# Nanobody variants against Enhancer of rudimentary homolog

Target, Enhancer of rudimentary homolog: MSHTILLVQPTRRPEGRTYADYESVNECVEGVCKIYEEHLKRRNPNSPSITYGISQLFDFIDDLADLSCLVYRADTQTHQPYNKDWIKGKIYVLLRRQAQQAGK

Starting nanobody, numbered sequentially along the chain: EVQLVESGGGVVQPGRSLRLSCAASGFSISSRSMHWVRQAPGKGLEWIGNIFARGLILYNPSLKSLVTISRDDSTNTLYLQMNSLRAEDTAIYYCARLPRGGFFFPGGGGNFDYWGKGTLVTVSS

Predicted structure:
């Protein structure tokens, strides 16, 4: 379990920078997906369910001015920064695994 | 049940120091981002700073030189040390808990799920 701090800046305005924290990288990555899902709910409030492809999610992430996280490392007792591309890679692994489990 | 109880407020003279405490129960204080927030008379809420679960601390930049946040995990207690107090530091001081995955703005606000009742600090000669 690696404590993970998520940093989200939707636009170039630094006043819009927000933070959240999670008990693990996986919870943080799921949290990023939930941010996009809430975005879709706001745009389509009458839809009974939400579906999206990974390319739509990645386009959303690419439009953010900043998306990064700080992952706690017990060996150094510090948080290591990781960028948007690293986060997208974790999302890909998560969603691929979920699709494989649903195909069973 | 989750409870947060602030203490240590009172009347102090300008230039003095004061340490506030926030005793937490119903959860481990090291499991959440814990925050100090204050409200001066007739003003809105002003975020002071936080400590993340693993001890990383952020401060409101306008207050950074005047305050220190700390935590004692063995007593489940959050602290706010305030130095060189001024009349404008007169306020009700609250501790607040951020839920997991909740968002906050440094210098702004957040979606805190539990608040203490507050402790009044009056800086007066």
């Amino acid at each position: 379990m690696s404590h993970t701090i998520l940093l989200v800046q939707p636009t170039r305005r630094p006043e819009g920078r927000t933070y959240a924290d999670y008990e693990s990288v996986n919870e943080c990555v799921e949290g990023v997906c939930k941010i996009y899902e809430e975005h879709l709910k706001r745009r389509n409030p009458n839809s009974p369910s939400i579906t999206y492809g990974i390319s739509q999610l990645f386009d959303f992430i690419d439009d953010l001015a900043d998306l990064s996280c700080l992952v706690y490392r017990a060996d150094t007792q510090t948080h290591q920064p990781y960028n948007k591309d690293w986060i997208k890679g974790k999302i890909y692994v998560l969603l691929r695994r979920q699709a494989q489990q649903a195909g069973k | 049940e989750v409870q947060l109880v602030e203490s240590g407020g009172g009347v102090v003279q300008p230039g003095r120091s004061l340490r506030l405490s926030c005793a937490a129960s119903g959860f481990s204080i090291s499991s959440r981002s814990m925050h100090w927030v204050r409200q001066a008379p007739g003003k809105g809420l002003e975020w002071i700073g936080n400590i993340f679960a693993r001890g990383l601390i952020l401060y409101n930049p306008s207050l950074k030189s005047l305050v220190t946040i700390s935590r004692d995990d063995s007593t489940n207690t959050l602290y706010l040390q305030m130095n060189s107090l001024r009349a404008e530091d007169t306020a009700i001081y609250y501790c607040a808990r951020l839920p997991r995955g909740g968002f906050f703005f440094p210098g702004g606000g957040g979606n805190f799920d539990y608040w203490g009742k507050g402790t009044l600090v009056t800086v007066s000669s």

All structures and binding changes described here come from computational prediction, and none has been measured.

## R54S and F105W

How does the starting design respond to R54S in CDR2 together with F105W in CDR3?

Predicted affinity rises sharply, and both mutations carry forward. Binder Arg54 lies against target His3 and Tyr72, whereas serine contacts Tyr72 and hydrogen-bonds to His79. Binder Ala53 now reaches His3, suggesting that the smaller neighbor lets CDR2 settle closer. Trp105 keeps the phenylalanine's contact with target Thr18. Neither mutation can be credited alone.

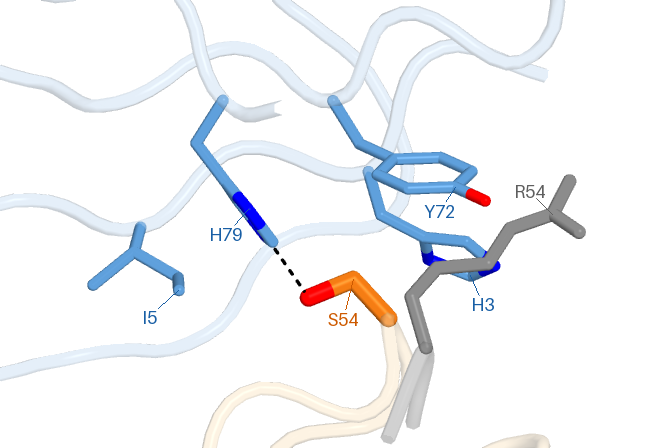
R54S beside target His3, Ile5, Tyr72 and His79, with the old side chain gray, the new one orange and target residues blue. Dashes in these pictures mark polar contacts in a single prediction; the discussion ignores those that don't recur across predictions.

## F104M

What happens when F104M replaces a CDR3 ring with a flexible chain?

The candidate underperforms the best design so far in silico and is set aside. Both residues touch target Tyr19 and form a backbone hydrogen bond with it, so the contacts leave the decline unexplained.

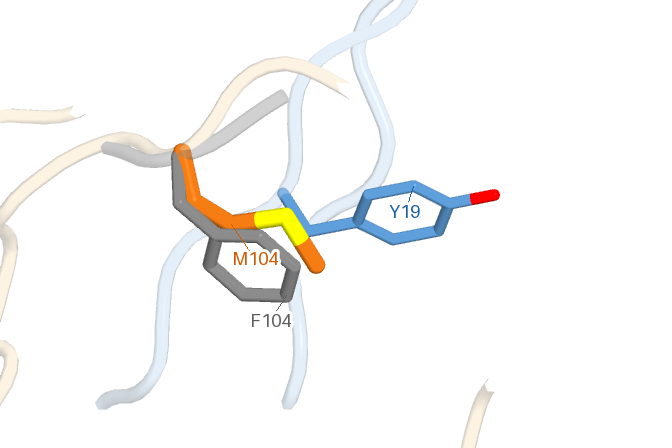
F104M next to target Tyr19.

## F52V

What does F52V in CDR2 do to predicted binding?

The predicted effect is strongly negative, so Phe52 stays. Its ring spans target Ile5, Tyr19 and Asp21, and valine is probably too short to do the same. The variant cannot be placed reliably on the target, leaving its contacts unknown.

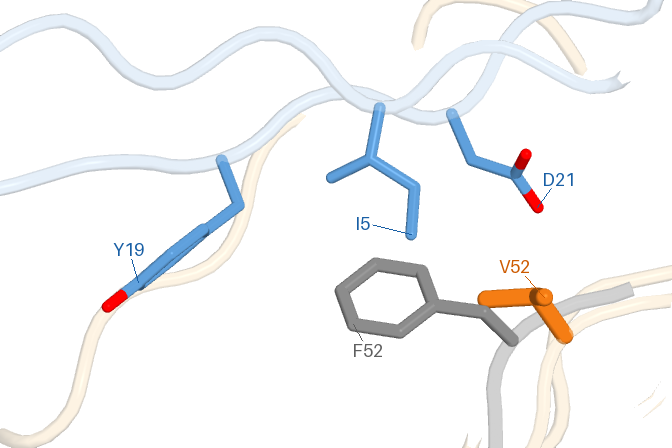
The F52V site with target Ile5, Tyr19 and Asp21.

## G102A

Does adding a methyl group to CDR3 through G102A matter?

It is predicted to be helpful and joins the best design so far. Glycine and alanine both only graze target Tyr19, Ala20 and Asp21. No new contact accounts for the gain, though alanine may steady the loop by restricting its backbone.

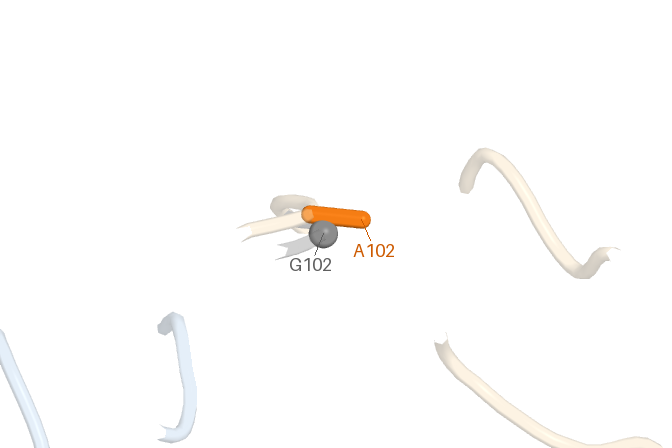
G102A, with no target residue near enough to be drawn.

## S54V

How does the candidate with S54V compare?

It is a much poorer predicted binder, and Ser54 is retained. Valine still meets target Tyr72 and His79 and adds His3, but cannot form serine's hydrogen bond to His79. Binder Ser33 and Ala53 also lose their respective packing against target Asp21 and His3, perhaps because the branched side chain shifts the loops.

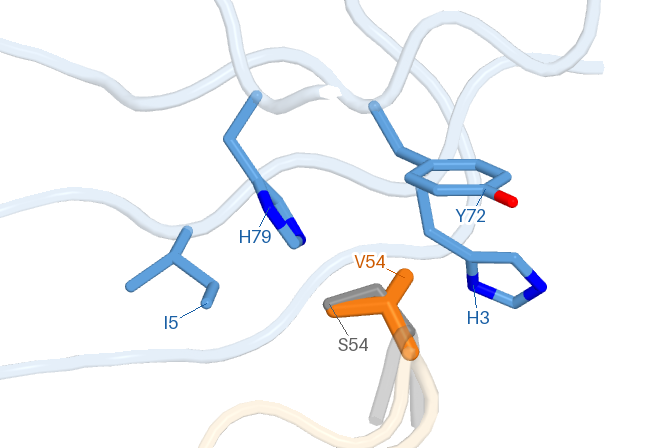
S54V among target His3, Ile5, Tyr72 and His79.

## R32Y and W105N

What follows from pairing R32Y in CDR1 with W105N in CDR3?

This candidate outperforms the best design so far in silico and takes its place. Trp105 rests on target Gly16 and Thr18, while asparagine hydrogen-bonds to the backbone of Glu15 and Arg17, a natural role for an amide. Binder residue 32 only brushes target Asp21 in either form. The new bonds plausibly explain the gain, but the two mutations are not tested separately.

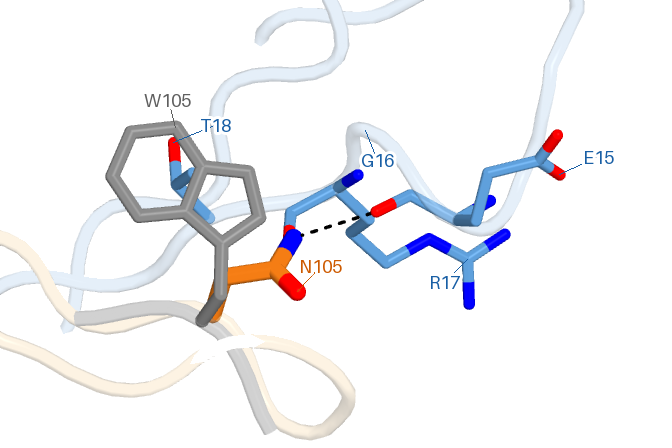
W105N alongside target Glu15, Gly16, Arg17 and Thr18.

## G101W and F103M

Which way does predicted affinity move with G101W and F103M?

It falls steeply, and neither mutation is kept. Tryptophan reaches target Tyr22, Glu27, Glu30, Gly31 and Lys34, but Gly101's backbone hydrogen bond to target Asp21 disappears. Methionine preserves Phe103's contacts with target Val8, Thr18, Tyr19 and Ala20 while losing Leu6 and Ile35. The added surface apparently cannot make up for lost backbone pairing and a less filled hydrophobic patch.

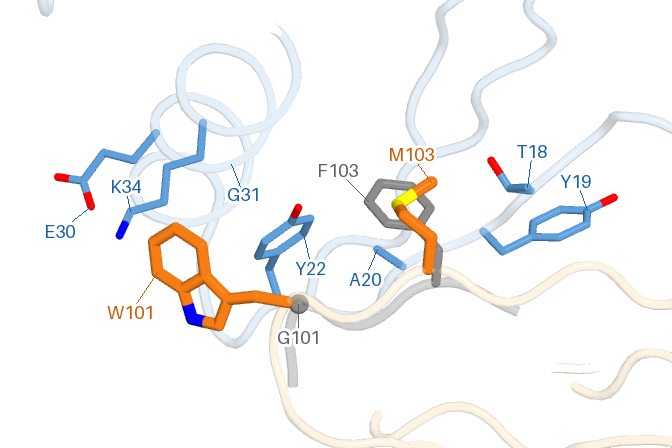
F103M and G101W with target Thr18, Tyr19, Ala20, Tyr22, Glu30, Gly31 and Lys34.

## R100P and P106V

How does the design fare with R100P and P106V in CDR3?

The pair is predicted to be harmful and is dropped. Arg100 forms a salt bridge with target Glu23, whereas uncharged proline merely skims Asp21. Pro106 sits against target Tyr19, while valine makes only a glancing contact with Arg17. Either loss could be responsible.

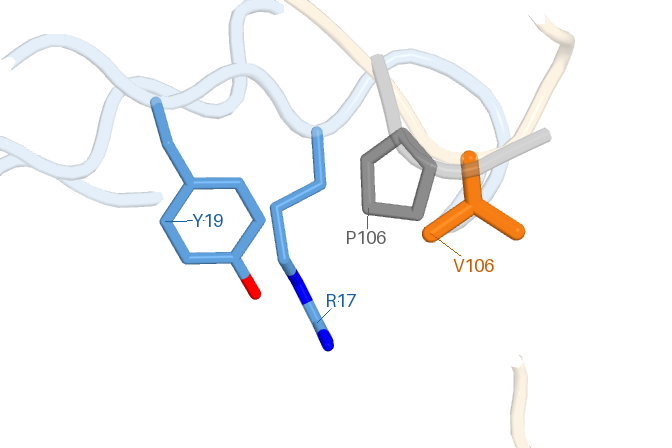
P106V near target Arg17 and Tyr19.

## L56Q and L58I

What is the effect of changing two CDR2 leucines through L56Q and L58I?

The predicted effect is negative, so both leucines remain. Binder residue 56 still touches target Ile5 and His79, and residue 58 still touches target Tyr19. The contacts offer no explanation, although polar glutamine may suit Ile5 less well, or isoleucine's branching may alter the fit.

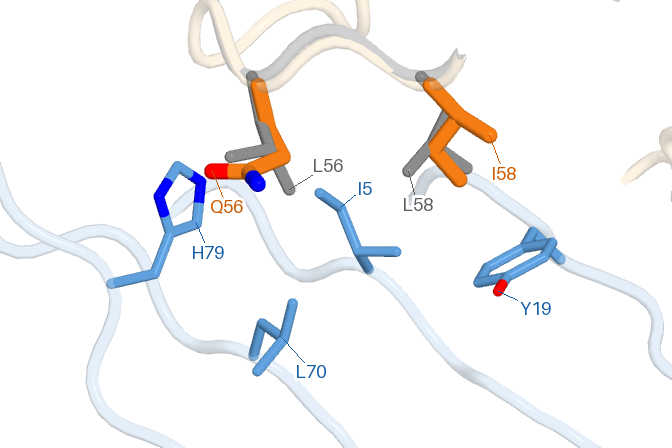
L56Q and L58I with target Ile5, Tyr19, Leu70 and His79.

## Y32R and F104Q

Where does a candidate carrying Y32R and F104Q rank?

It underperforms by a wide margin in silico and is discarded. Arg32 lacks even the tyrosine's faint contact with target Asp21. Gln104 keeps the packing and backbone pairing with target Tyr19 and adds a hydrogen bond to Thr18. Elsewhere, binder Ser33 loses its packing against target Asp21, and binder Ala53 loses its hold on target His3 and Asp21. The cost may therefore spread beyond the mutated sites.

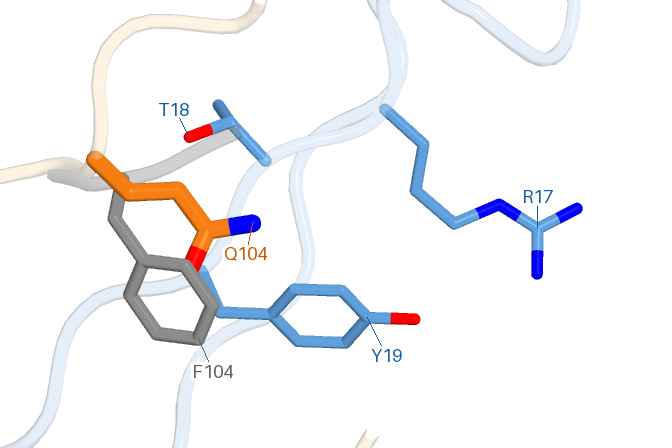
F104Q beside target Arg17, Thr18 and Tyr19.

## S54E and G101Y

What do S54E and G101Y do in combination?

Predicted affinity falls a long way, leaving the best design so far unchanged. Glu54 retains a hydrogen bond to target His79 and adds contacts with His3 and Ile5, but brings its negative charge close to that of Asp21. Tyr101 touches target Tyr22 and hydrogen-bonds to Glu27, while glycine's backbone bond to Asp21 is lost. Repulsion and broken pairing may both contribute.

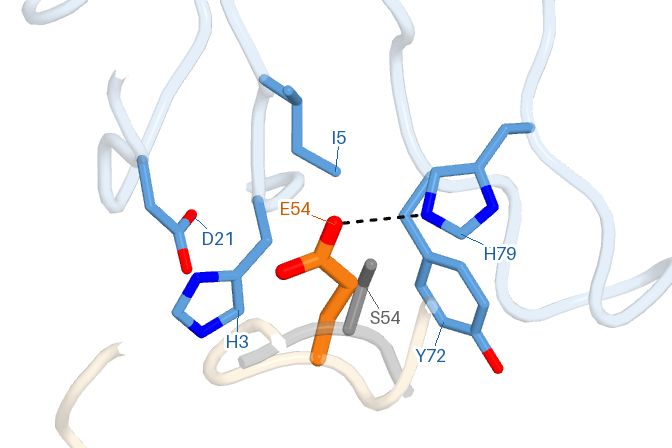
S54E among target His3, Ile5, Asp21, Tyr72 and His79.

## L56S and F104M

How does L56S perform alongside F104M?

The combination is predicted to be very harmful and goes no further. Serine trades Leu56's packing against target Ile5 and His79 for a hydrogen bond to His79. Met104 again preserves the interactions with target Tyr19. Since F104M alone is unfavorable in an earlier design, it probably shares the blame with the lost leucine packing.

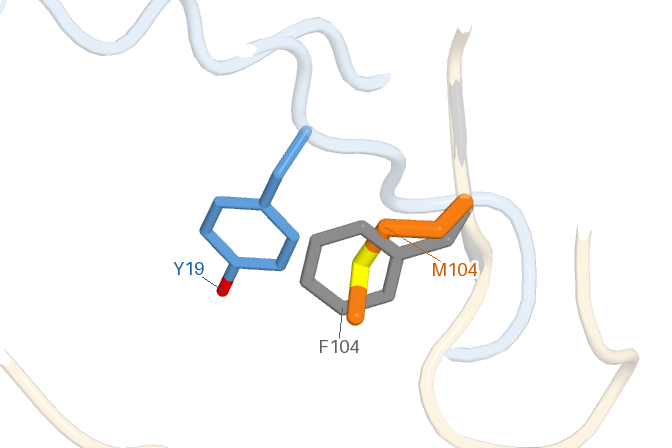
F104M against target Tyr19.

## L56S and N105S

And if L56S is combined with N105S?

The result is a poorer predicted binder, so Leu56 and Asn105 stay. Ser56 again hydrogen-bonds to target His79 and gives up Ile5. Ser105 only grazes target Glu15, Arg17 and Thr18, and seems too short to reproduce asparagine's bonds to the backbone. Each mutation's share of the decline is unknown.

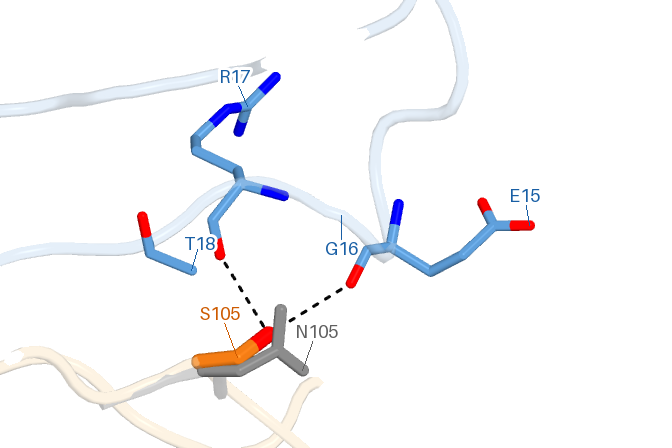
N105S near target Glu15, Gly16, Arg17 and Thr18.

## S54R and F103L

What comes of introducing S54R with F103L?

The predicted effect is large and negative, and both are rejected. Arginine regains target His3 but lacks serine's hydrogen bond to His79. Leucine holds only target Thr18 and Ile35, losing Phe103's contacts with target Leu6, Val8, Tyr19 and Ala20. Hydrophobicity alone may not suffice here, though the arginine could also explain the drop.

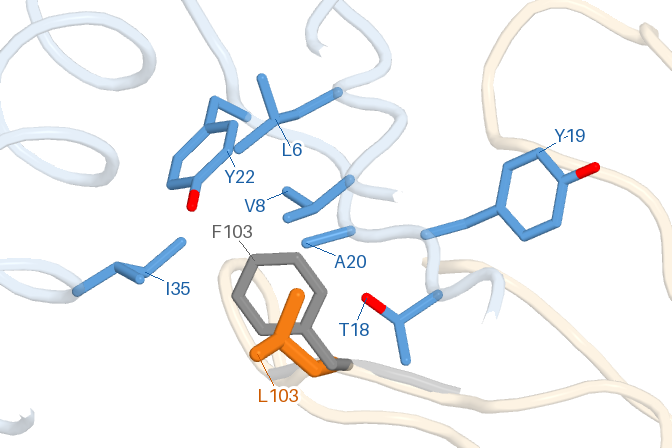
F103L with target Leu6, Val8, Thr18, Tyr19, Ala20, Tyr22 and Ile35.

## A53N and R100K

How do A53N in CDR2 and R100K in CDR3 affect the design?

Predicted affinity falls, and neither carries forward. Asn53 keeps alanine's interactions with target His3 and Asp21, adding a hydrogen bond to the first and packing against the second. Lys100 maintains the salt bridge to target Glu23. Nothing in these contacts explains the decline, a reminder that extra interactions need not improve a design.

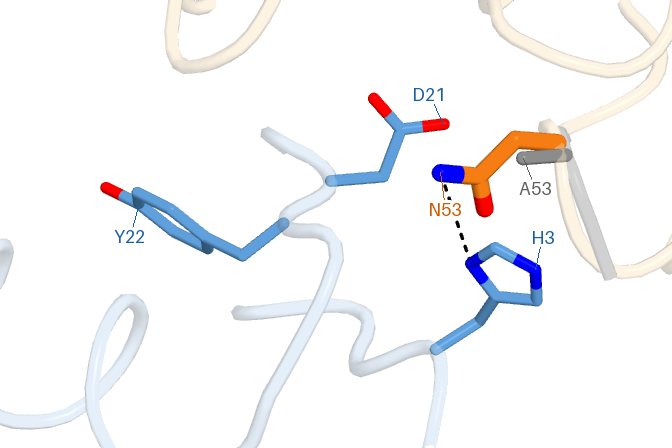
A53N beside target His3, Asp21 and Tyr22.

## Y32D and N105G

What is the outcome with Y32D and N105G?

This candidate is a far poorer predicted binder and is set aside. Asp32 has no stable target contact, whereas tyrosine lightly touches Asp21. Gly105 only skims target Arg17 and Tyr19, having no side chain to bond with the backbone of Glu15 and Arg17. The missing bonds, a looser loop or the added negative charge could each play a part.

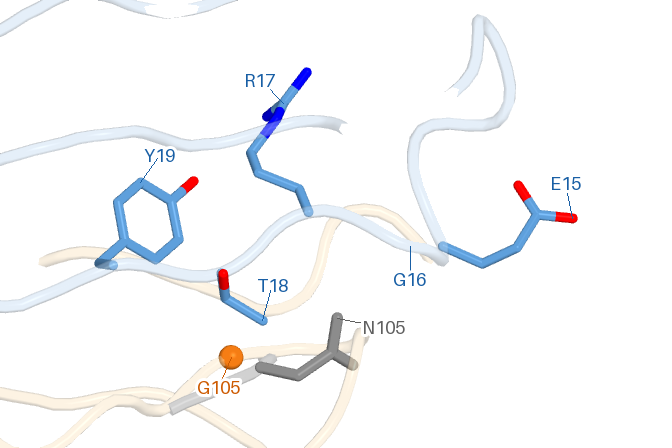
N105G alongside target Glu15, Gly16, Arg17, Thr18 and Tyr19.

## What this target wants from a binder

The best design overall carries R32Y, R54S, G102A and F105N: EVQLVESGGGVVQPGRSLRLSCAASGFSISSYSMHWVRQAPGKGLEWIGNIFASGLILYNPSLKSLVTISRDDSTNTLYLQMNSLRAEDTAIYYCARLPRGAFFNPGGGGNFDYWGKGTLVTVSS

It is a far better predicted binder than the start, and its interface is modelled with confidence.

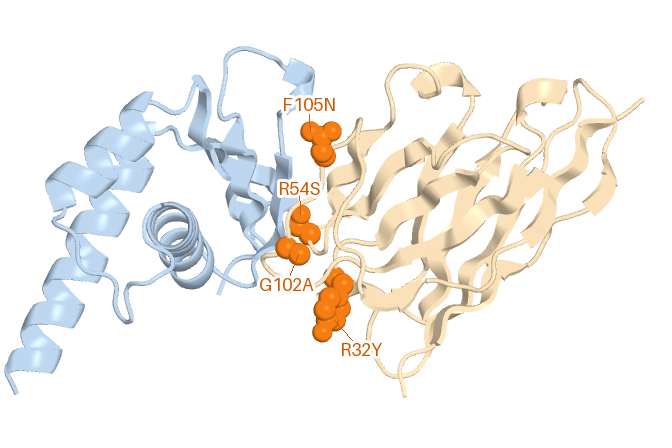
The final complex, with the target pale blue, the binder pale orange and side chains that differ from the start as orange spheres.

In CDR3, the predictions favor backbone pairing with a target strand, joining binder Gly101 to target Asp21 and binder Phe104 to target Tyr19. Between them, the binder does best with Ala102 and an aromatic Phe103 that reaches target Leu6, Val8 and Ile35. On either side, the preferred design has Arg100 forming a salt bridge with target Glu23, Asn105 bonding to the target backbone, and Pro106 against target Tyr19.

In CDR2, the predictions favor a broad ring at Phe52, a small hydrogen-bonding Ser54 beside target His79, and hydrophobic Leu56 and Leu58 against target Ile5 and Tyr19, respectively.

Single mutations support the choices at binder positions 52, 54, 102 and 104, and argue against valine at 52 or 54 and methionine at 104. The other preferences rest on paired mutations and are less certain. With that caution, the predictions favor avoiding bulky residues at 101, nonaromatic replacements at 103, polar residues at 56, and long charged side chains at 54.